An arginine on one of the target's helices sits at the edge of this site, where the starting binder meets it with both acidic and nonpolar side chains. Beside it run loops rich in asparagine and lysine. The target is the negative modulator of initiation of replication from Orbaceae, possibly just one domain of it, and the binder is a 63-residue miniprotein.

Target sequence: MKTIEIDDELYHYIASQTQHIGESASSILRRLLKCETTTVPSMVVANVASQTSIKLPATSLLSLIHHSNYIDEKKTVNRFLMLLSALYQENSSRFSLAATSLHGSKRRYLATDEKSLIDTGNNTKPKAIPDTPYWVVTNNNSARKSYILKTIMDNMELSPSIITTVLDNFIAKAGE

Starting binder: QDDLIFVSAQIIAEGGIYTLTISEDGEAYPETETFKTRSELLAFFKEYIDDNIEVARERRAAQ

A model of the two together, with the target as the first chain:
Amino acid sequence: MKTIEIDDELYHYIASQTQHIGESASSILRRLLKCETTTVPSMVVANVASQTSIKLPATSLLSLIHHSNYIDEKKTVNRFLMLLSALYQENSSRFSLAATSLHGSKRRYLATDEKSLIDTGNNTKPKAIPDTPYWVVTNNNSARKSYILKTIMDNMELSPSIITTVLDNFIAKAGE
Amino acid sequence: QDDLIFVSAQIIAEGGIYTLTISEDGEAYPETETFKTRSELLAFFKEYIDDNIEVARERRAAQ
Repeated sequence: MKTIEIDDELYHYIASQTQHIGESASSILRRLLKCETTTVPSMVVANVASQTSIKLPATSLLSLIHHSNYIDEKKTVNRFLMLLSALYQENSSRFSLAATSLHGSKRRYLATDEKSLIDTGNNTKPKAIPDTPYWVVTNNNSARKSYILKTIMDNMELSPSIITTVLDNFIAKAGE
Repeated sequence: QDDLIFVSAQIIAEGGIYTLTISEDGEAYPETETFKTRSELLAFFKEYIDDNIEVARERRAAQ
């Protein structure tokens, strides 16, 4: 269970909605948001075929994380979109294959159609990935964004050292 | 425990617009989204919270 920091006003509102002694904040929030999920579905992990033997050099991806446009971008969501765009430009065929296997237990993260992202979840604000035909959900924390990036990079078979370098950079800047 | 992510959320209703700002621990430039209705904001926020719960479960399952 993750800890959520909320301001005093929201905290008092949530606490005022307690109906049972010892009721968890999660229980209160599920009731207030009219969540009817009875179980948490297991995560489905897409498996990339092992017959591919050549790792992508990721030249434009490494170029991006050292470029002033990326370094100076303060918003985590904008850096996320820049990285996804660079991954597509690295190899659009491998990106498209990785995108088709990427999804959460309840919703799709990435699609060429904005409407399909809206229809499969409760988030209403997917964002277009620049210079690609793709849209991505962004109403998630940096850990989820990092998971999406890692899964795409793994499925595109980028080298582990490149994946680690890019993800460490992305996470470090998110914490600035 | 390396899965600790502190999140603060601020909701402002002003001028017929609902604004949600969600800040992760140590984040200087938090993301802000605007909505025409309270219901849209709460649905967006619920998806964010549910996903945070899923991230925590995935991390525990990987241990």

Every complex here is a computer model, and every outcome is a prediction drawn from it, with nothing measured. Each variant is compared with the working design, the best so far. Substitutions are always in the binder, and residues numbered above 63, such as that arginine, Arg144, belong to the target.

Q: Glu24, on the binder's second strand, lies against the target's Asn141 and Ser142 and hydrogen-bonds to the serine's side chain and backbone. What does E24Y do?

A: It is predicted to be severely damaging and is dropped. No reliable binding pose emerges. A bulky ring probably cannot reproduce the carboxylate's hold on the serine.

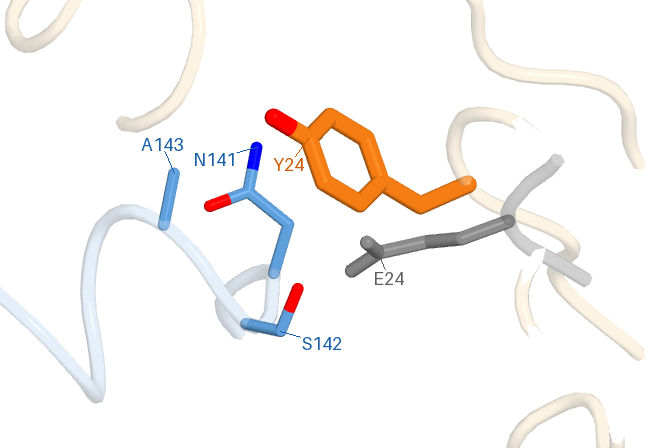
E24Y near the target's Asn141, Ser142 and Ala143, with the old side chain gray, the new one orange and target residues blue. Dashes in these pictures mark polar contacts in a single prediction; some don't hold up in repeat predictions, and the text doesn't count them.

Q: The binder's loop residue Tyr29 rests on Lys74, while Glu31, on the third strand, contacts Val77 and hydrogen-bonds to its backbone. How does Y29L with E31G fare?

A: It ranks far worse and is set aside. Again the binder cannot be placed with confidence. Losing the ring, losing the hydrogen bond or loosening the strand with glycine could each contribute.

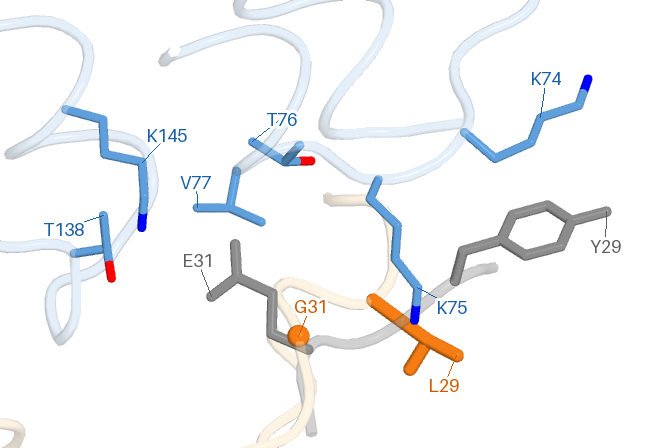
Y29L and E31G beside the target's Lys74, Lys75, Thr76 and Val77.

Q: What about Y29S, at that same Lys74 contact, paired with K46R, where the helical lysine makes no lasting contact?

A: This is a poorer predicted binder and is not kept. Ser29 still reaches Lys74, Arg46 finds no partner, and a few contacts form elsewhere. Serine's smaller surface is the likelier cause, though neither substitution is tested alone.

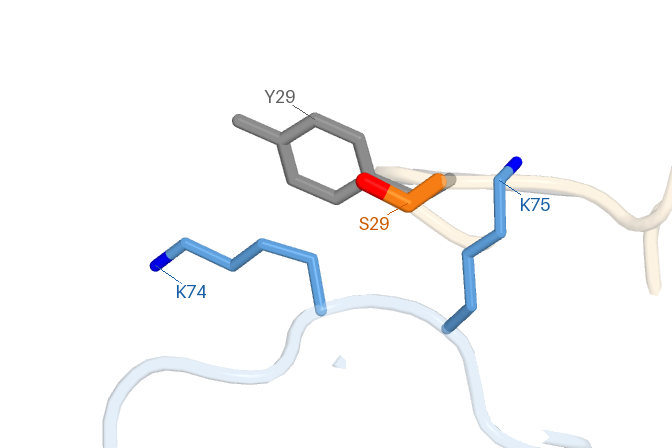
Y29S with the target's Lys74 and Lys75.

Q: Tyr48, on the binder's helix, lies along Asn139, Asn140 and Asn141. What happens when Y48F removes its hydroxyl?

A: The change is predicted to be neutral, so tyrosine stays. Phe48 covers the same asparagines, suggesting that the ring does the work.

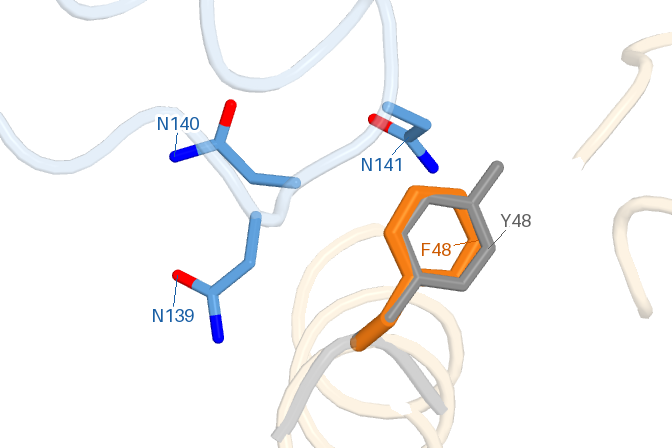
Y48F against the target's Asn139, Asn140 and Asn141.

Q: Glu47, also on the helix, forms a salt bridge with Arg107 and both touches and hydrogen-bonds to Asn122. What comes of shortening it with E47D?

A: The modelled interface improves, and this becomes the working design. Asp47 keeps the salt bridge and the contact with Asn122, though not the hydrogen bonds in this model, while the binder's Phe44 gains a backbone hydrogen bond to Asn139. The shorter acid may let the helix settle closer.

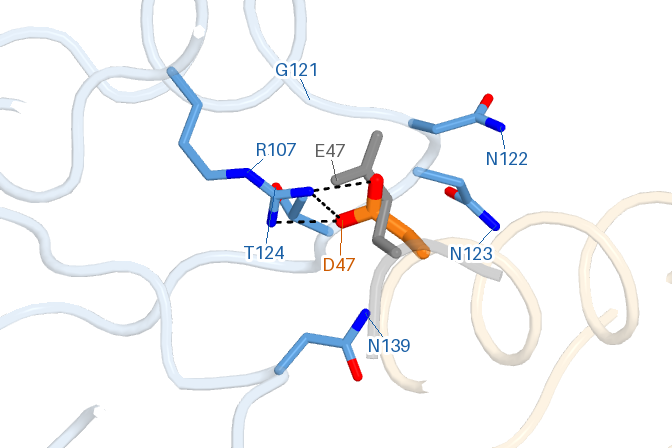
E47D among the target's Arg107, Asn122, Asn123 and Asn139.

Q: Tyr29 still leans on Lys74. How does Y29F compare?

A: It ranks about level and is not adopted. Phe29 holds the same contact, so the hydroxyl appears dispensable in this version of the loop.

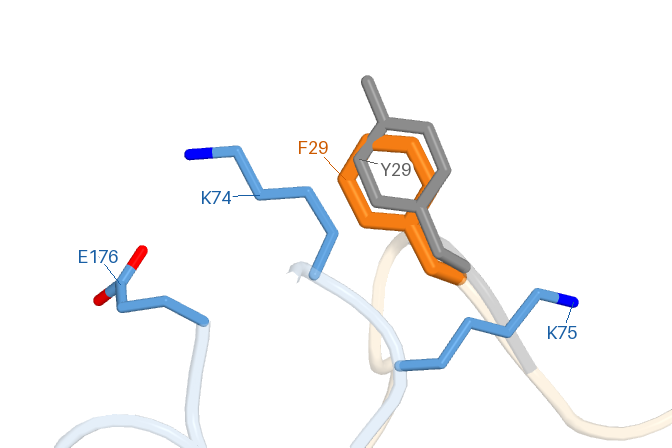
Y29F near the target's Lys74, Lys75 and Glu176.

Q: On the helix, Phe44 sits against Thr124, Lys125 and Asn139, and Val55 against Arg144. What if F44W and V55F enlarge both?

A: The pair is predicted to be advantageous and is carried forward. The pose shifts, with Trp44 meeting Asn123, Lys125 and Asn139 and keeping the backbone hydrogen bond. Phe55 spreads over Ala143, Arg144 and Tyr147, and the binder's Glu31 and Glu33 pick up Thr76 and Lys125, respectively. Broad rings suit flat amides and the hydrocarbon stems of lysine and arginine, which may explain the gain, but the credit cannot be divided.

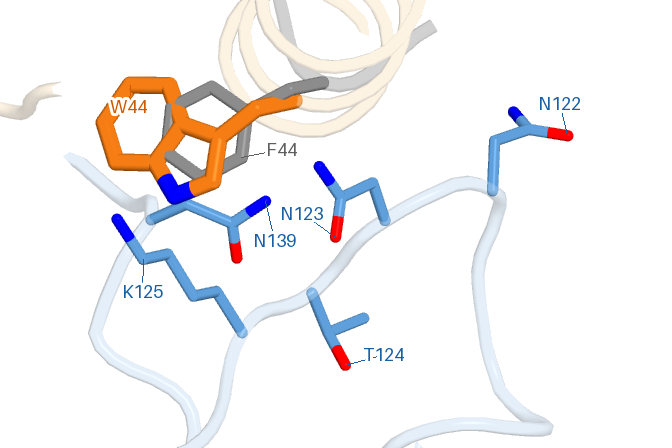
F44W beside the target's Asn123, Thr124, Lys125 and Asn139.

Q: Thr32, on the third strand, only grazes Lys75. What is the effect of T32V?

A: It is predicted to be tolerated, with no gain, and threonine remains. Val32 makes no lasting contact and Glu31 loses its packing against Thr76, apparently at little cost.

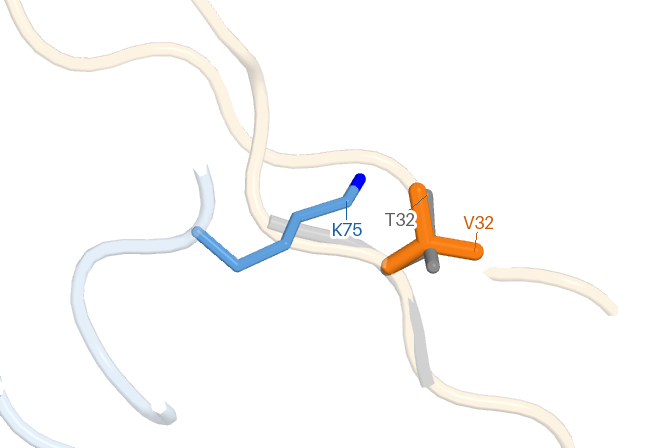
T32V near the target's Lys75.

Q: The backbone of helical Glu40 hydrogen-bonds to Asn123, near Trp44's contacts with Asn123, Lys125 and Asn139. Where do E40A and W44S lead?

A: The modelled interface deteriorates sharply, and both are discarded. Ala40 leaves the target. Ser44 hydrogen-bonds to Asn123 but no longer packs against Lys125 or Asn139, and the shifted binder loses Glu31's hold on Thr76. The missing ring is a plausible cause, although E40A may contribute.

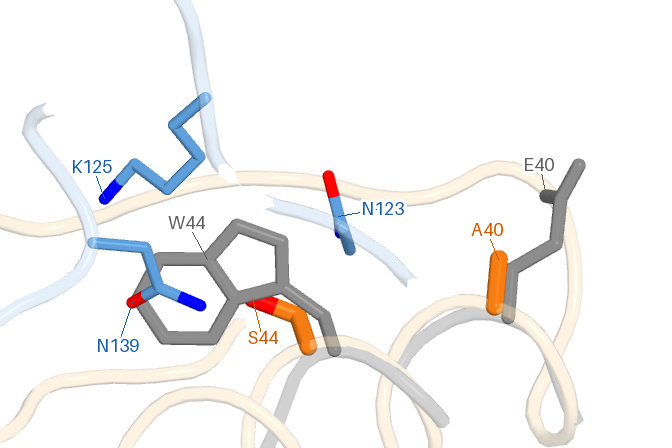
E40A and W44S with the target's Asn123, Lys125 and Asn139.

Q: In the binder's loop, Glu27 brushes Thr76 and Ala174, and Ala28 has no stable partner. What follows from E27V with A28G?

A: The variant ranks better and becomes the working design. Val27 meets Ile171, Gly28 forms a backbone-to-backbone hydrogen bond with Ala172, and Tyr29 now rests on Ala172 too. Valine offers a nonpolar match for isoleucine, and glycine may let the loop bend toward the target's tail. Either or both could be responsible.

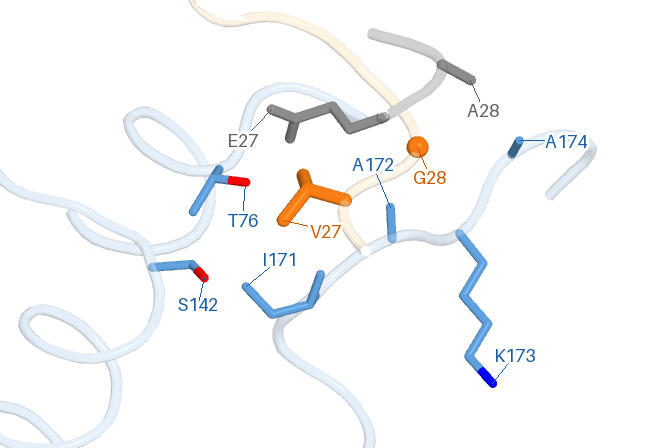
E27V and A28G near the target's Thr76, Ile171, Ala172 and Ala174.

Q: Tyr48 covers Asn139 through Asn141, while Glu54, farther along the helix, hydrogen-bonds to Ser105 and touches Lys106. How do Y48W and E54A do together?

A: They are predicted to be deleterious and are left behind. Trp48 adds a hydrogen bond to the Asn140 backbone, but Ala54 only skims Arg144. The binder moves, and its loop loses contacts with Ile171, Ala172 and Lys75. The larger ring or the lost link to Ser105 could be the cause.

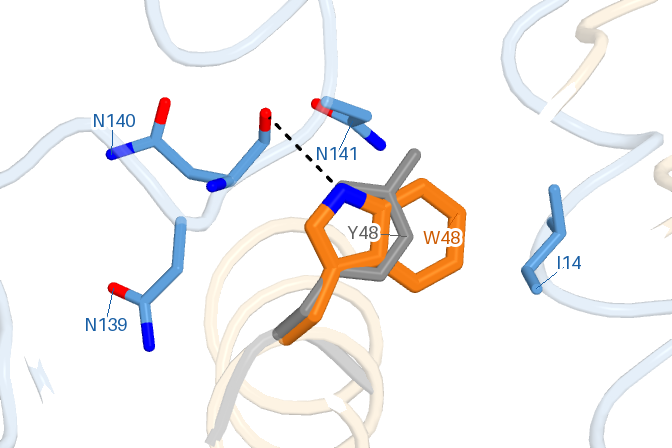
Y48W against the target's Asn139, Asn140 and Asn141.

Q: Phe35, on the third strand, now sits at the fringe of Asn123 and Lys125. What if F35Q accompanies E54I, which replaces the partner of Ser105 and Lys106?

A: The result is a much poorer predicted binder and is rejected. Gln35 has no lasting contact, Ile54 makes only glancing ones, and the pose shifts. Isoleucine cannot supply the hydrogen bond to Ser105, and Phe35 may also support the binder's own fold, so the cause remains open.

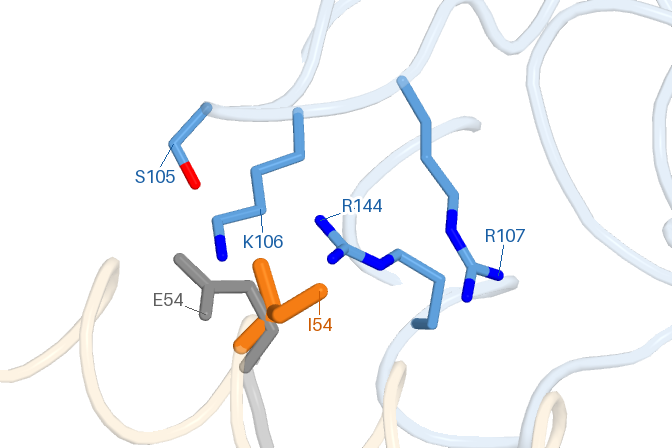
E54I near the target's Ser105, Lys106, Arg107 and Arg144.

Q: Gly15 sits in a binder loop with no regular target contact. What does G15D change?

A: The ranking holds about steady, and glycine stays. Asp15 is also away from the target, which probably explains the indifference.

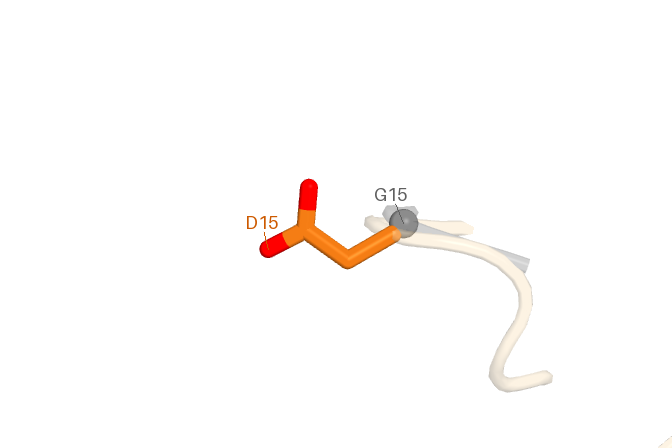
G15D, with no target residue close enough to be drawn.

Q: Ser23, next to Glu24 on the second strand, has no lasting partner. What does S23R bring?

A: It is predicted to be neutral and is not retained. Even the long arginine finds nothing to hold on the target.

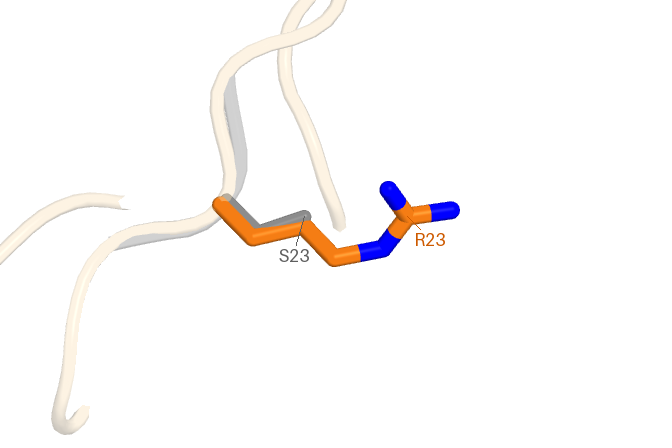
S23R, with no target residue near enough to show.

Q: Trp44 rests on Asn123, Lys125 and Asn139. How does W44Q behave?

A: It is predicted to be strongly deleterious, so tryptophan stays. Gln44 keeps Asn123, Lys125 and the backbone hydrogen bond, but stops packing on Asn139. The binder shifts and its loop releases Ala172 and Lys75. This lone substitution supports the inference that position 44 needs a broad aromatic face.

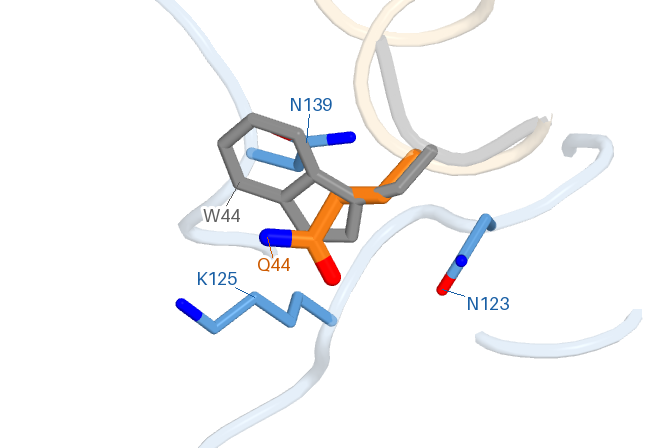
W44Q with the target's Asn123, Lys125 and Asn139.

Q: Tyr29 now touches Lys74 and Ala172 through Ala174, and hydrogen-bonds to the backbones of Gly175 and Glu176. Tyr48 still lines Asn139 through Asn141. What do Y29F and Y48W do?

A: The pair ranks worse and is dropped. Phe29 loses those hydrogen bonds and moves toward Lys75, Thr76 and Arg79, while Trp48 again bonds to the Asn140 backbone. The pose shifts, and Val27 and Gly28 lose the tail. The hydroxyl, dispensable earlier, may matter in the remodelled loop, but Trp48 also accompanied a shifted pose before and could be responsible.

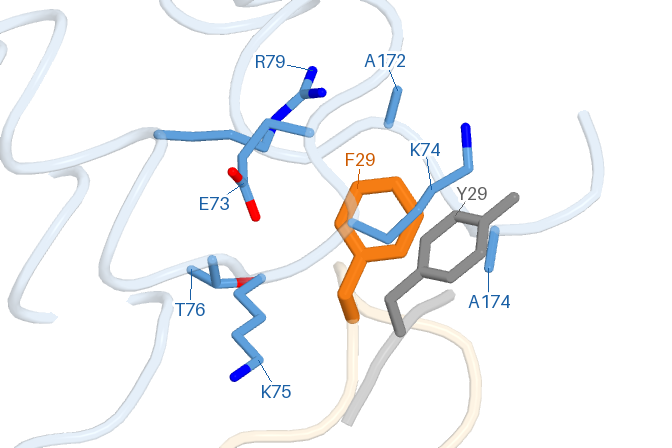
Y29F among the target's Lys74, Lys75, Thr76, Arg79 and Ala174.

Q: Helical Ala43 touches Asn122. What happens with A43G?

A: The modelled interface is about as good as before, and alanine remains. Gly43 only brushes Asn122 and Asn123, so the methyl group seems to add little.

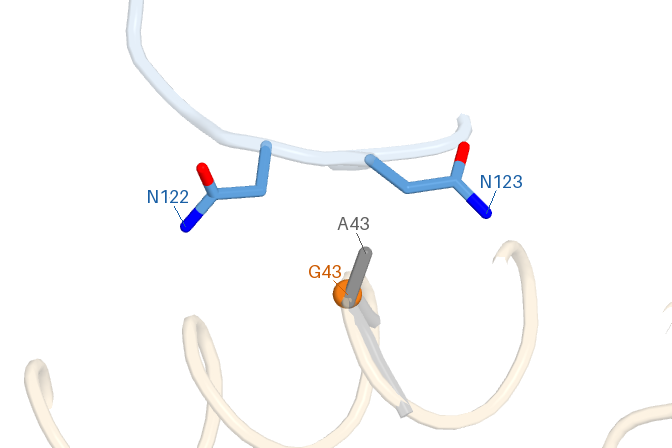
A43G beside the target's Asn122 and Asn123.

Q: Lys46, on the helix, just reaches Asn122. What comes of reversing its charge with K46D?

A: It is predicted to be tolerated, without benefit, and is not adopted. Asp46 has no lasting contact, suggesting that charge matters little here. The binder's Pro30 loses its backbone hydrogen bond to Lys75 at no evident cost.

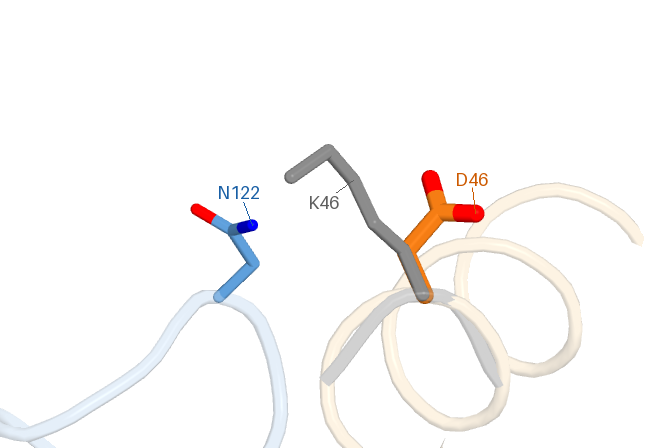
K46D near the target's Asn122.

The best design overall carries E27V, A28G, F44W, E47D and V55F. It ranks far better than the start, and its interface is modelled with confidence.

Final binder: QDDLIFVSAQIIAEGGIYTLTISEDGVGYPETETFKTRSELLAWFKDYIDDNIEFARERRAAQ

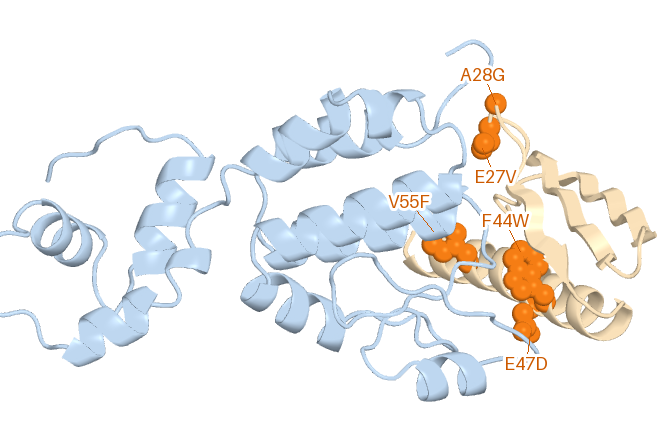
The final complex, with the target pale blue, the binder pale orange and side chains that differ from the start as orange spheres.

What, then, does this target want? The predictions favor aromatic faces along the binder's helix: tryptophan at 44 against Asn123, Lys125 and Asn139, tyrosine or phenylalanine at 48 over the asparagine run, and phenylalanine at 55 by Arg144 and Tyr147, though Phe55 was only tested alongside Trp44.

Around the rings they favor acids: the short Asp47 near Arg107 and Asn122, and Glu24 at Ser142. The final model also pairs the binder's Asp51 and Glu58 with Arg144, Glu54 with Ser105, Glu31 with Thr76 and Val77, and Glu33 with Lys125 and Lys127. In the loop, the favored combination is Val27, Gly28 and Tyr29, set against the target's tail.

The predictions argue most directly against tyrosine at 24 and a polar, nonaromatic side chain at 44. Tryptophan at 48, nonpolar residues at 54, glycine at 31, glutamine at 35 and nonaromatic residues at 29 also merit caution, although each appears only in paired substitutions. The single changes tried at 15, 23, 32, 43 and 46 make little predicted difference.